The target is a restriction endonuclease type IV Mrr domain-containing protein from Pseudomonas fluorescens.

Target sequence: MAADFENACISALKYLFEHDLHGWHEQSRTVDALHRRDLVCRILEKSAEVWRLMLEDIGSRYVVFEFKNYSKPITQNEIVTTERYLYPSALRKVAVVISHEDCADSAKAVIAGAMREHGKLIIPLSVPEIVDLLLSKDEGSDPNSYLFERVDQFLMGLGR

Starting minibinder: DEERIRRLRRRLARFRREFRRARRRGDDLDALARELESIMRDFEALSSAALSQPEIPASMIASLLDFYSRLFFAYVELKESQ

Modelled complex:
């Protein structure tokens, strides 16, 4: 079950962003079912504007994808753990956290704090959002435009 | 592959109707648990085969993700009722 979720998510992400990111191979797996597996991708030179914002303005060459297979909304605890795996000295200041539904308000507060205090961008994406992006891309919509709008609105909200 | 996922969707829908009825009546859930496990195994086989193909359609990826999510929530609900 957990491996199937991650594999389907990786296939979705690759379909959506394969021309923007490189390194679609999984990190080393753990045998312990309690450990999550991370995917780390490098932002390509000719990537879309949202990824270039991450590279040039935030200073992250890499994007960390995390897969949270939880039945409840992710909360501040999951975000704190994600933030601790982002190492600015290793050019890893951006994470995309994938879960079954939208995150809780407590997670949103910590996400805002991570950017405000440490310049770390954490983007929650739900399964319904990814499904919509997949279908919309087939109809000619650009998933990068959606992601850019999400990040832009988030950054604008930090100054309020 | 599309037909296989449609069949799995119908099986899960039937499972959820029967699960709701059994929960209301206080019936034993063992047969439902076995059917859900069977759905999970059949989905795992379908998912593994579909995702191993070099050119999988976006609609199939979307279907797999949506069904996984629905199946996962059904599993959690059953476990919480046992």
């Amino acid at each position: 079950m957990a491996a199937d979720f991650e594999n389907a998510c990786i296939s979705a992400l690759k379909y959506l962003f394969e021309h923007d990111l490189h390194g679609w191979h999984e990190q080393s797996r753990t045998v312990d079912a309690l450990h999550r597996r991370d995917l780390v991708c490098r932002i390509l030179e000719k990537s879309a504007e949202v990824w270039r914002l991450m590279l040039e303005d935030i200073g992250s060459r890499y994007v960390v994808f995390e897969f949270k297979n939880y039945s409840k909304p992710i909360t501040q605890n999951e975000i704190v753990t994600t933030e601790r795996y982002l190492y600015p000295s290793a050019l890893r200041k951006v994470a995309v956290v994938i879960s079954h539904e939208d995150c809780a308000d407590s997670a949103k507060a910590v996400i805002a704090g991570a950017m405000r205090e440490h310049g770390k961008l954490i983007i929650p994406l739900s399964v319904p959002e990814i499904v919509d992006l997949l279908l919309s891309k087939d109809e000619g919509s650009d998933p990068n435009s959606y992601l850019f709008e999400r990040v832009d609105q988030f950054l604008m909200g930090l100054g309020r | 592959d599309e037909e296989r996922i449609r069949r799995l969707r119908r099986r899960l829908a039937r499972f959820r109707r029967e699960f709701r009825r059994a929960r209301r009546r206080g019936d034993d859930l063992d047969a439902l648990a076995r059917e859900l496990e069977s759905i999970m195994r059949d989905f795992e086989a379908l998912s593994s085969a579909a995702l191993s193909q070099p050119e999988i359609p976006a609609s199939m990826i979307a279907s797999l993700l949506d069904f996984y999510s629905r199946l996962f929530f059904a599993y959690v609900e059953l476990k919480e009722s046992q």

Every structure and every change in binding described here comes from computation, and none has been measured.

The first variant combines E44F, in the binder's helix 2, with S69A, in helix 3. Glu44 sits near the target's Asp4, which is also negatively charged, and Ser69 hydrogen bonds to the target's His100. This variant is predicted to bind more weakly than the starting design, which remains the running best. Phe44 rests against Met1 and Asp4 of the target, but Ala69 only grazes His100. The lost hydrogen bond may outweigh the new packing, though the two effects cannot be separated.

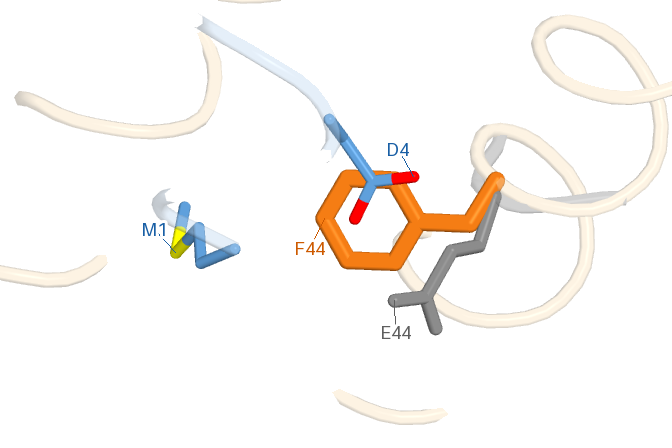
E44F beside target Met1 and Asp4, with the old side chain in gray, the new one in orange and the target's residues in blue. Throughout, dashed lines are the polar contacts of just the one model drawn; the text counts only contacts that most of the models share.

I61S and Y68R both fall in helix 3. Ile61 lies against the target's Ser11, Ala12 and Leu134. Tyr68 touches target Met1, Asp4, Phe5, Asn69 and His100, and hydrogen bonds to Asn69 and the Met1 backbone. By the model, the variant is far less likely to bind. It cannot be placed reliably on the target, plausibly because a hydrophobic side chain and a well-surrounded ring give way to polar groups at once.

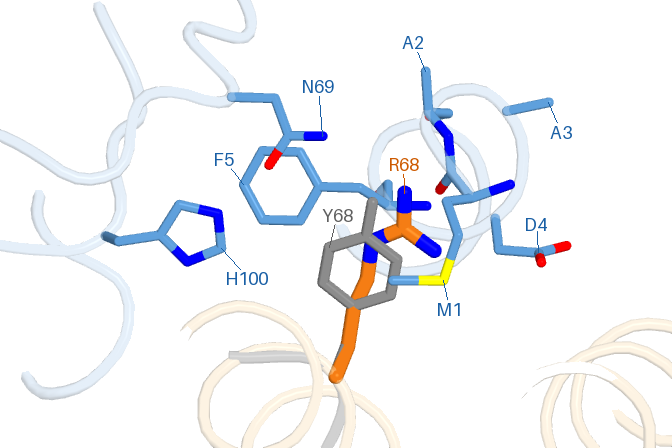
Y68R laid onto the earlier design's pose, among target Met1, Asp4, Phe5, Asn69 and His100.

A62F and L65Y put aromatic rings on helix 3, where Ala62 meets the target's Leu134 and Leu135, and Leu65 meets its Phe5, Ala8 and Cys9. The pair is expected to hurt badly, and no dependable pose emerges. Both side chains grow, so crowding against the target's helices is a reasonable guess, as is the cost of burying the tyrosine hydroxyl.

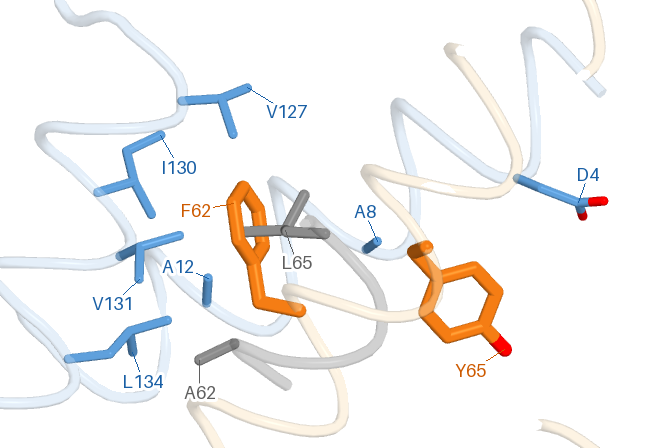
L65Y and A62F with target Ala8, Ala12, Val127, Ile130, Val131 and Leu134.

In helix 2, M40L changes a residue that touches the target's Met1, and L51V changes one that touches its Asn7 and Ala8. Predicted binding weakens. Leu40 keeps the contact with Met1, whereas Val51 loses both partners and only brushes target Ser11. Binder Leu65 also trades target Cys9 for Val127 and Ile130. The shorter reach of valine is the likelier cause, although this pair alone cannot establish it.

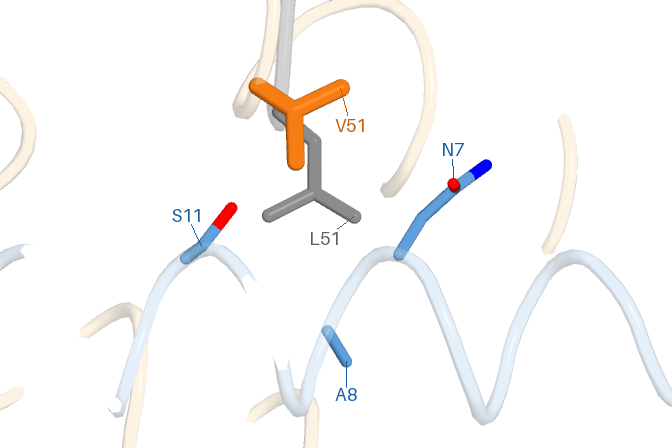
L51V near target Asn7, Ala8 and Ser11.

The next variant carries L65Q and F72W. Leu65 faces the target's Phe5, Ala8 and Cys9, while Phe72, farther along helix 3, lies on the target's loop residues Asn69, Tyr70, Ser71 and His100. The model finds binding much less likely and gives no trustworthy arrangement of the chains. Glutamine may lack hydrogen bond partners in a nonpolar patch, and tryptophan may be too large for the loops.

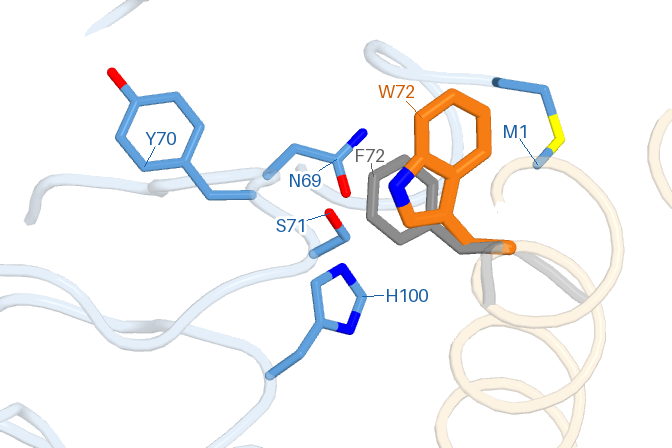
F72W laid onto the earlier design's pose, with target Asn69, Tyr70, Ser71 and His100.

A58D is a single mutation near the start of helix 3, where Ala58 touches the target's Tyr15. The variant is predicted to bind far more weakly, with no well-defined pose. Aspartate adds both bulk and charge, and it would probably have to shed water beside the target's Tyr15 and Leu134 while being repelled by nearby Asp138.

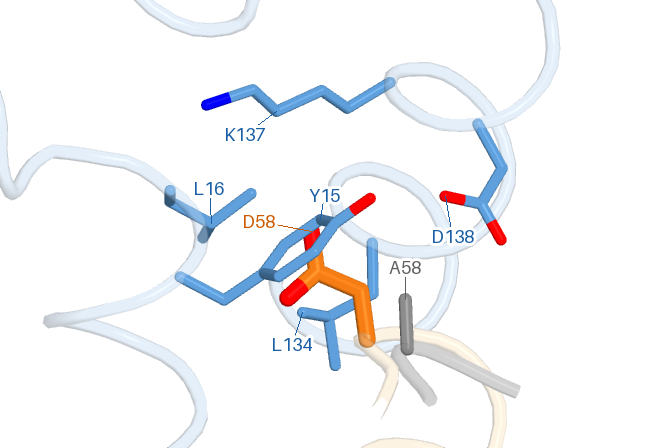
A58D laid onto the earlier design's pose, near target Tyr15, Leu134, Lys137 and Asp138.

Y68K replaces the binder tyrosine that spans the target's Met1, Asp4 and Phe5 and its loop residues Asn69 and His100. The mutation is expected to hurt. Lys68 keeps the hydrogen bond to the Met1 backbone and still lies along Asp4 and Phe5, but it loses Asn69 and His100. A positive charge near Asp4 apparently cannot make up for a ring and hydroxyl that join these parts of the target.

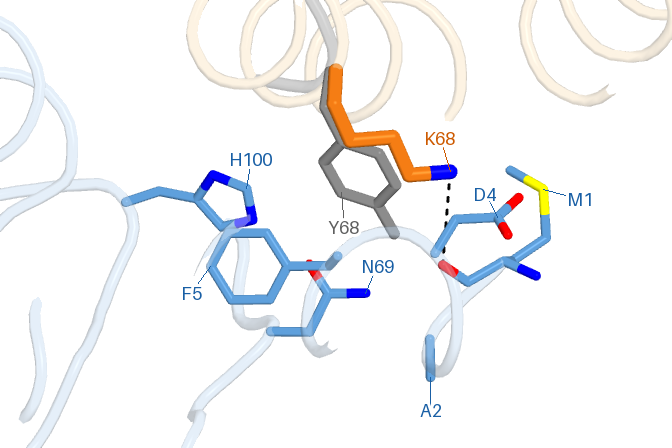
Y68K among target Met1, Asp4, Phe5, Asn69 and His100.

L51I and F73I place an isoleucine in each of helices 2 and 3. Leu51 contacts the target's Asn7 and Ala8, and Phe73 contacts its Ser71 and His100. Much weaker binding is predicted. Ile51 retains only Ala8, and Ile73 scarcely reaches target Ser71 and Glu101. Isoleucine branches close to the backbone, so it may fit poorly at either site even though it is hydrophobic like the residues it replaces.

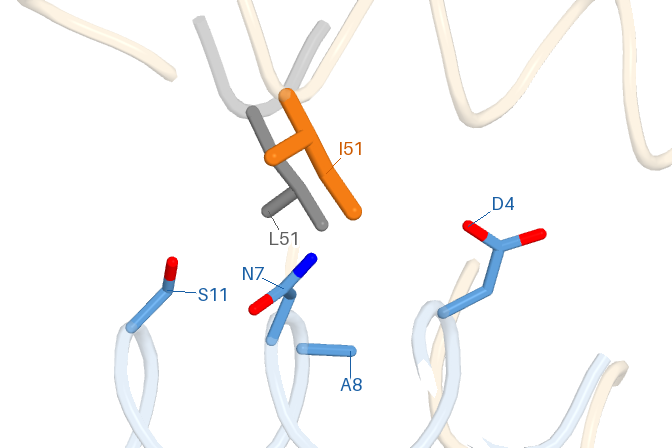
L51I with target Asp4, Asn7, Ala8 and Ser11.

A58V comes together with L65H, changing the alanine beside target Tyr15 and the leucine on target Phe5, Ala8 and Cys9. This variant is far less likely to bind, by the model, and its placement is uncertain. Valine could crowd a tight spot and histidine could be too polar for its surroundings, and either might be enough.

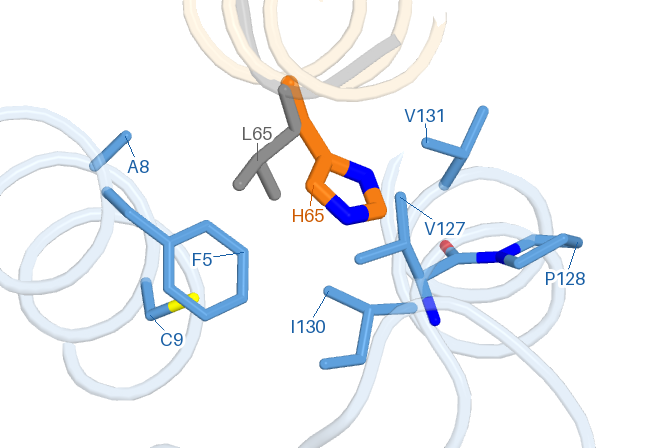
L65H laid onto the earlier design's pose, among target Phe5, Ala8, Cys9, Val127 and Ile130.

L51V now appears alone, shortening the side chain that reaches the target's Asn7 and Ala8. It is predicted to bind more weakly. Val51 makes no lasting contact with the target, and binder Leu65 moves from target Ala8 and Cys9 to Val127 and Ile130. Reach at position 51 seems to matter, and this mutation could account for the earlier result without any contribution from M40L.

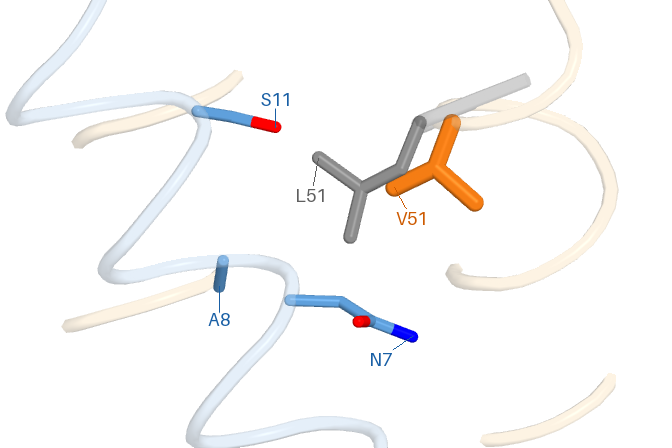
L51V as a single mutation, beside target Asn7, Ala8 and Ser11.

S59V and L65I are paired in helix 3. Ser59 only skims the target's Leu135, while Leu65 sits on its Phe5, Ala8 and Cys9. Predicted binding is about unchanged, so the starting design remains the running best. Val59 stays at the fringe, near target Leu135 and Asp138, and Ile65 contacts Ala8, Cys9 and Val127. Position 65 appears to tolerate another nonpolar side chain of the same size.

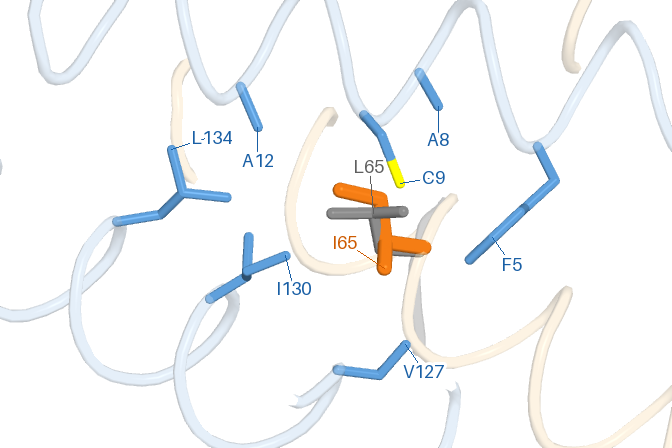
L65I with target Phe5, Ala8, Cys9, Val127 and Ile130.

F73M exchanges the ring that rests on the target's Ser71 and His100 for a flexible chain. The mutation is expected neither to help nor to hurt, and it is not kept. Met73 preserves both contacts and adds target Glu101. This suggests that the position needs enough length to reach the loops but does not need to be aromatic.

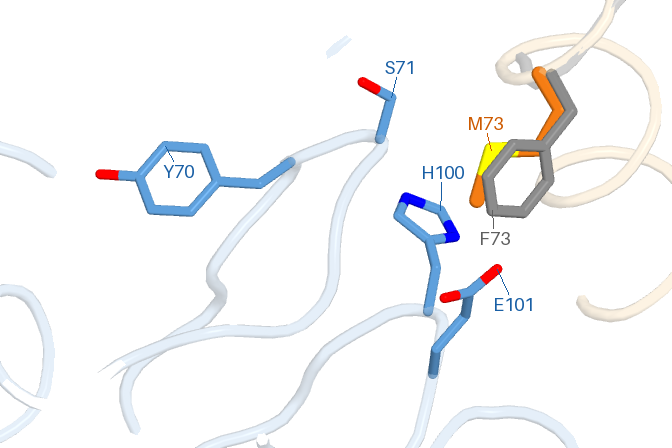
F73M next to target Tyr70, Ser71, His100 and Glu101.

Another helix 3 variant joins A62Q with L71I. Ala62 is tucked against the target's Leu134 and Leu135, and Leu71 makes only glancing contact with its Met1. The model makes binding far less likely. The binder adopts a different pose, in which Gln62 just reaches target Asn69 and Ile71 has no consistent partner. Since Leu71 is peripheral, the main suspect is the larger, polar glutamine in a space suited to alanine.

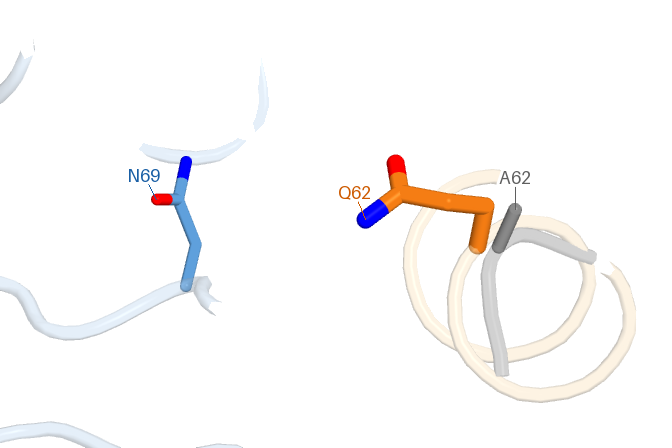
A62Q near target Asn69, with the old binder laid onto the new pose.

L51Y puts a ring where the binder's leucine meets target Asn7 and Ala8. The variant is predicted to bind about as tightly as the running best and is not carried forward. Tyr51 lies against target Ser11 instead. Unlike valine, tyrosine is presumably long enough to find a replacement for the contacts it gives up.

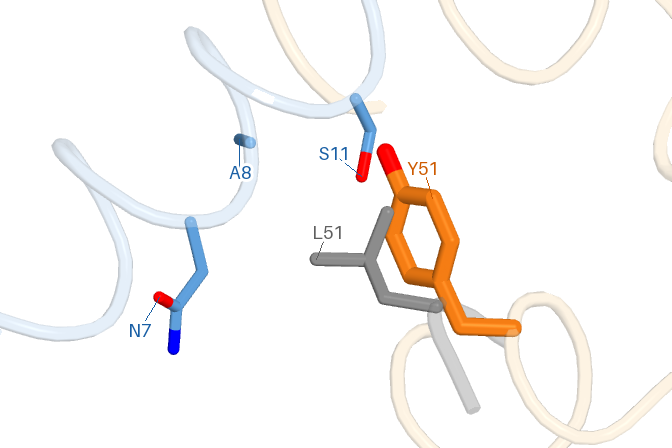
L51Y alongside target Asn7, Ala8 and Ser11.

E44S changes the helix 2 glutamate that sits close to the target's Asp4. This variant is predicted to bind more tightly and becomes the running best. Ser44 hydrogen bonds to Asp4, and binder Ala58 gains a contact with target Leu134. The likely reason is that a short hydrogen bond donor replaces a repelling charge. E44F also removes the charge, but it offers no such bond and is tested only alongside S69A.

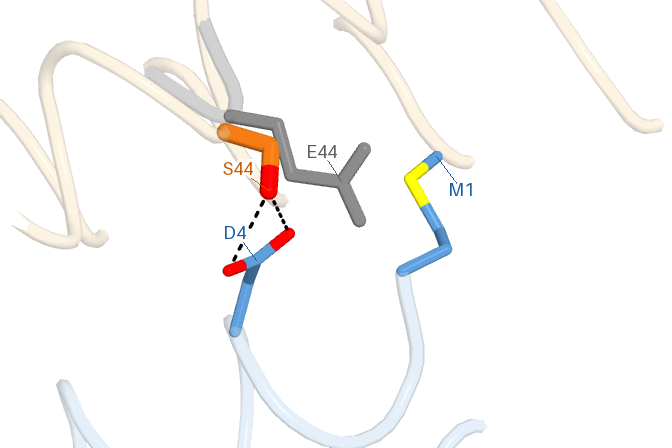
E44S beside target Met1 and Asp4.

F43Y and A58G are made with Ser44 in place. Phe43, in helix 2, has no persistent target contact, while Ala58 now touches the target's Tyr15, Leu134 and Asp138. The pair is expected to help, and both mutations join the running best. Tyr43 reaches target Asp4, the Gly58 backbone hydrogen bonds to Tyr15, and the backbone of binder Ser59 does the same with Asp138. Binder Ile61 also gains Tyr15. Removing a methyl group may let helix 3 settle closer, which fits the weak predictions for variants with aspartate or valine at 58, but neither mutation is tested alone.

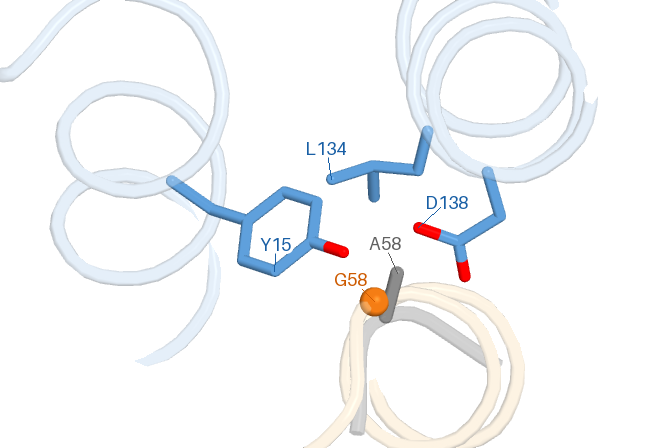
A58G with target Tyr15, Leu134 and Asp138.

Y43L and L51Q both alter helix 2, where Tyr43 leans on the target's Asp4 and Leu51 on its Asn7 and Ala8. By the model, binding becomes less likely, and the running best stands. Leu43 loses its hold on the target, and Gln51 only grazes Asn7, Ala8 and Ser11. Helix 2 thus seems to loosen at both sites. Glutamine is no shorter than leucine, so length alone may not suffice at 51.

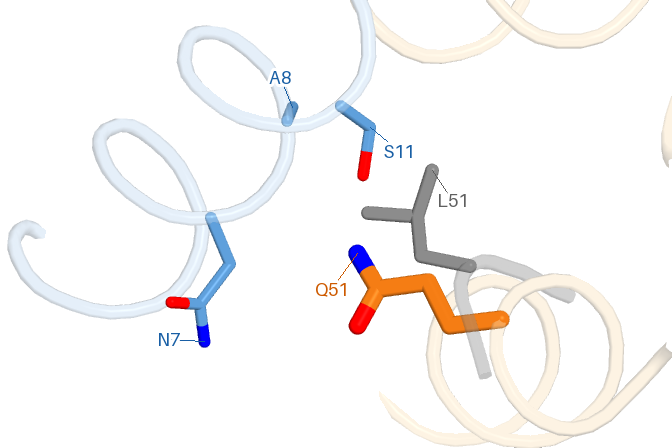
L51Q near target Asn7, Ala8 and Ser11.

S44A is combined with L65F. Ser44 hydrogen bonds to the target's Asp4, and Leu65, in the running best, contacts target Phe5, Val127 and Ile130. The prediction is weaker binding, so neither mutation is kept. Phe65 adds target Ala8, Cys9 and Val131, yet Ala44 cannot form the hydrogen bond, and binder Tyr43 and Leu51 lose their packing. The missing hydroxyl may be responsible, or the larger ring may prop helix 2 away. More contact at one position can come with less across the rest of the interface.

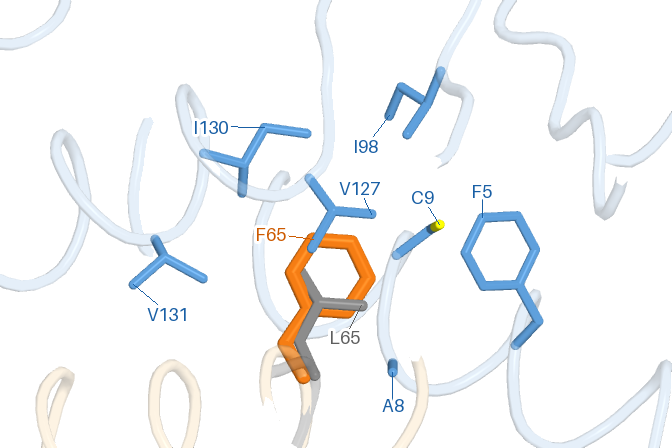
L65F among target Phe5, Ala8, Cys9, Val127, Ile130 and Val131.

The best design overall carries F43Y, E44S and A58G. It is predicted to bind far more tightly than the starting design, and its interface is modelled with confidence.

Final sequence: DEERIRRLRRRLARFRREFRRARRRGDDLDALARELESIMRDYSALSSAALSQPEIPGSMIASLLDFYSRLFFAYVELKESQ

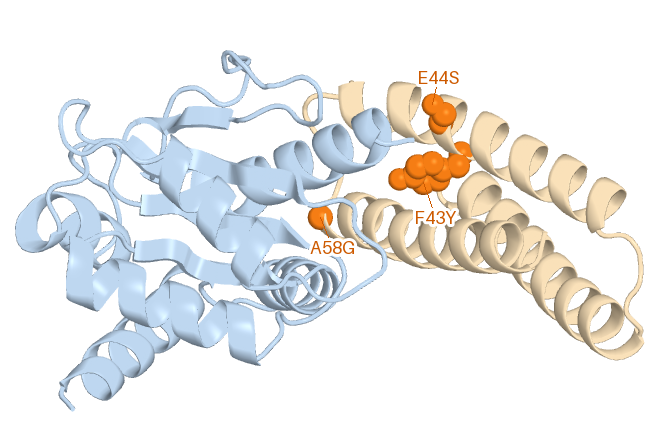
The whole final complex, with the target in pale blue, the binder in pale orange and the side chains that differ from the start as orange spheres.

The predictions favor a binder whose helix 3 lays a closely fitting nonpolar face on the target's helices. Binder Ile61 covers target Ser11, Ala12, Tyr15 and Leu134, a small Ala62 fits against Val131, Leu134 and Leu135, and leucine or isoleucine suits position 65. Glycine at 58, favored together with Tyr43, allows backbone hydrogen bonds at the start of the helix. Toward the target's loops, the favored design keeps binder Tyr68 for both packing and hydrogen bonds, Ser69 for its bond to target His100, Phe72 for broad contact, and phenylalanine or methionine at 73. Binder Val76 touches target Ser71 but is never varied.

On helix 2, the predictions favor serine at 44 and tyrosine at 43 facing the target's Asp4, and a largely nonpolar side chain with enough reach at 51, such as leucine or tyrosine. They argue directly against negative charge at 44 or 58, valine at 51 and lysine at 68. With less certainty, because the mutations come in pairs, they also argue against larger residues at 58 or 62, polar or aromatic ones at 65, and isoleucine at 51 or 73.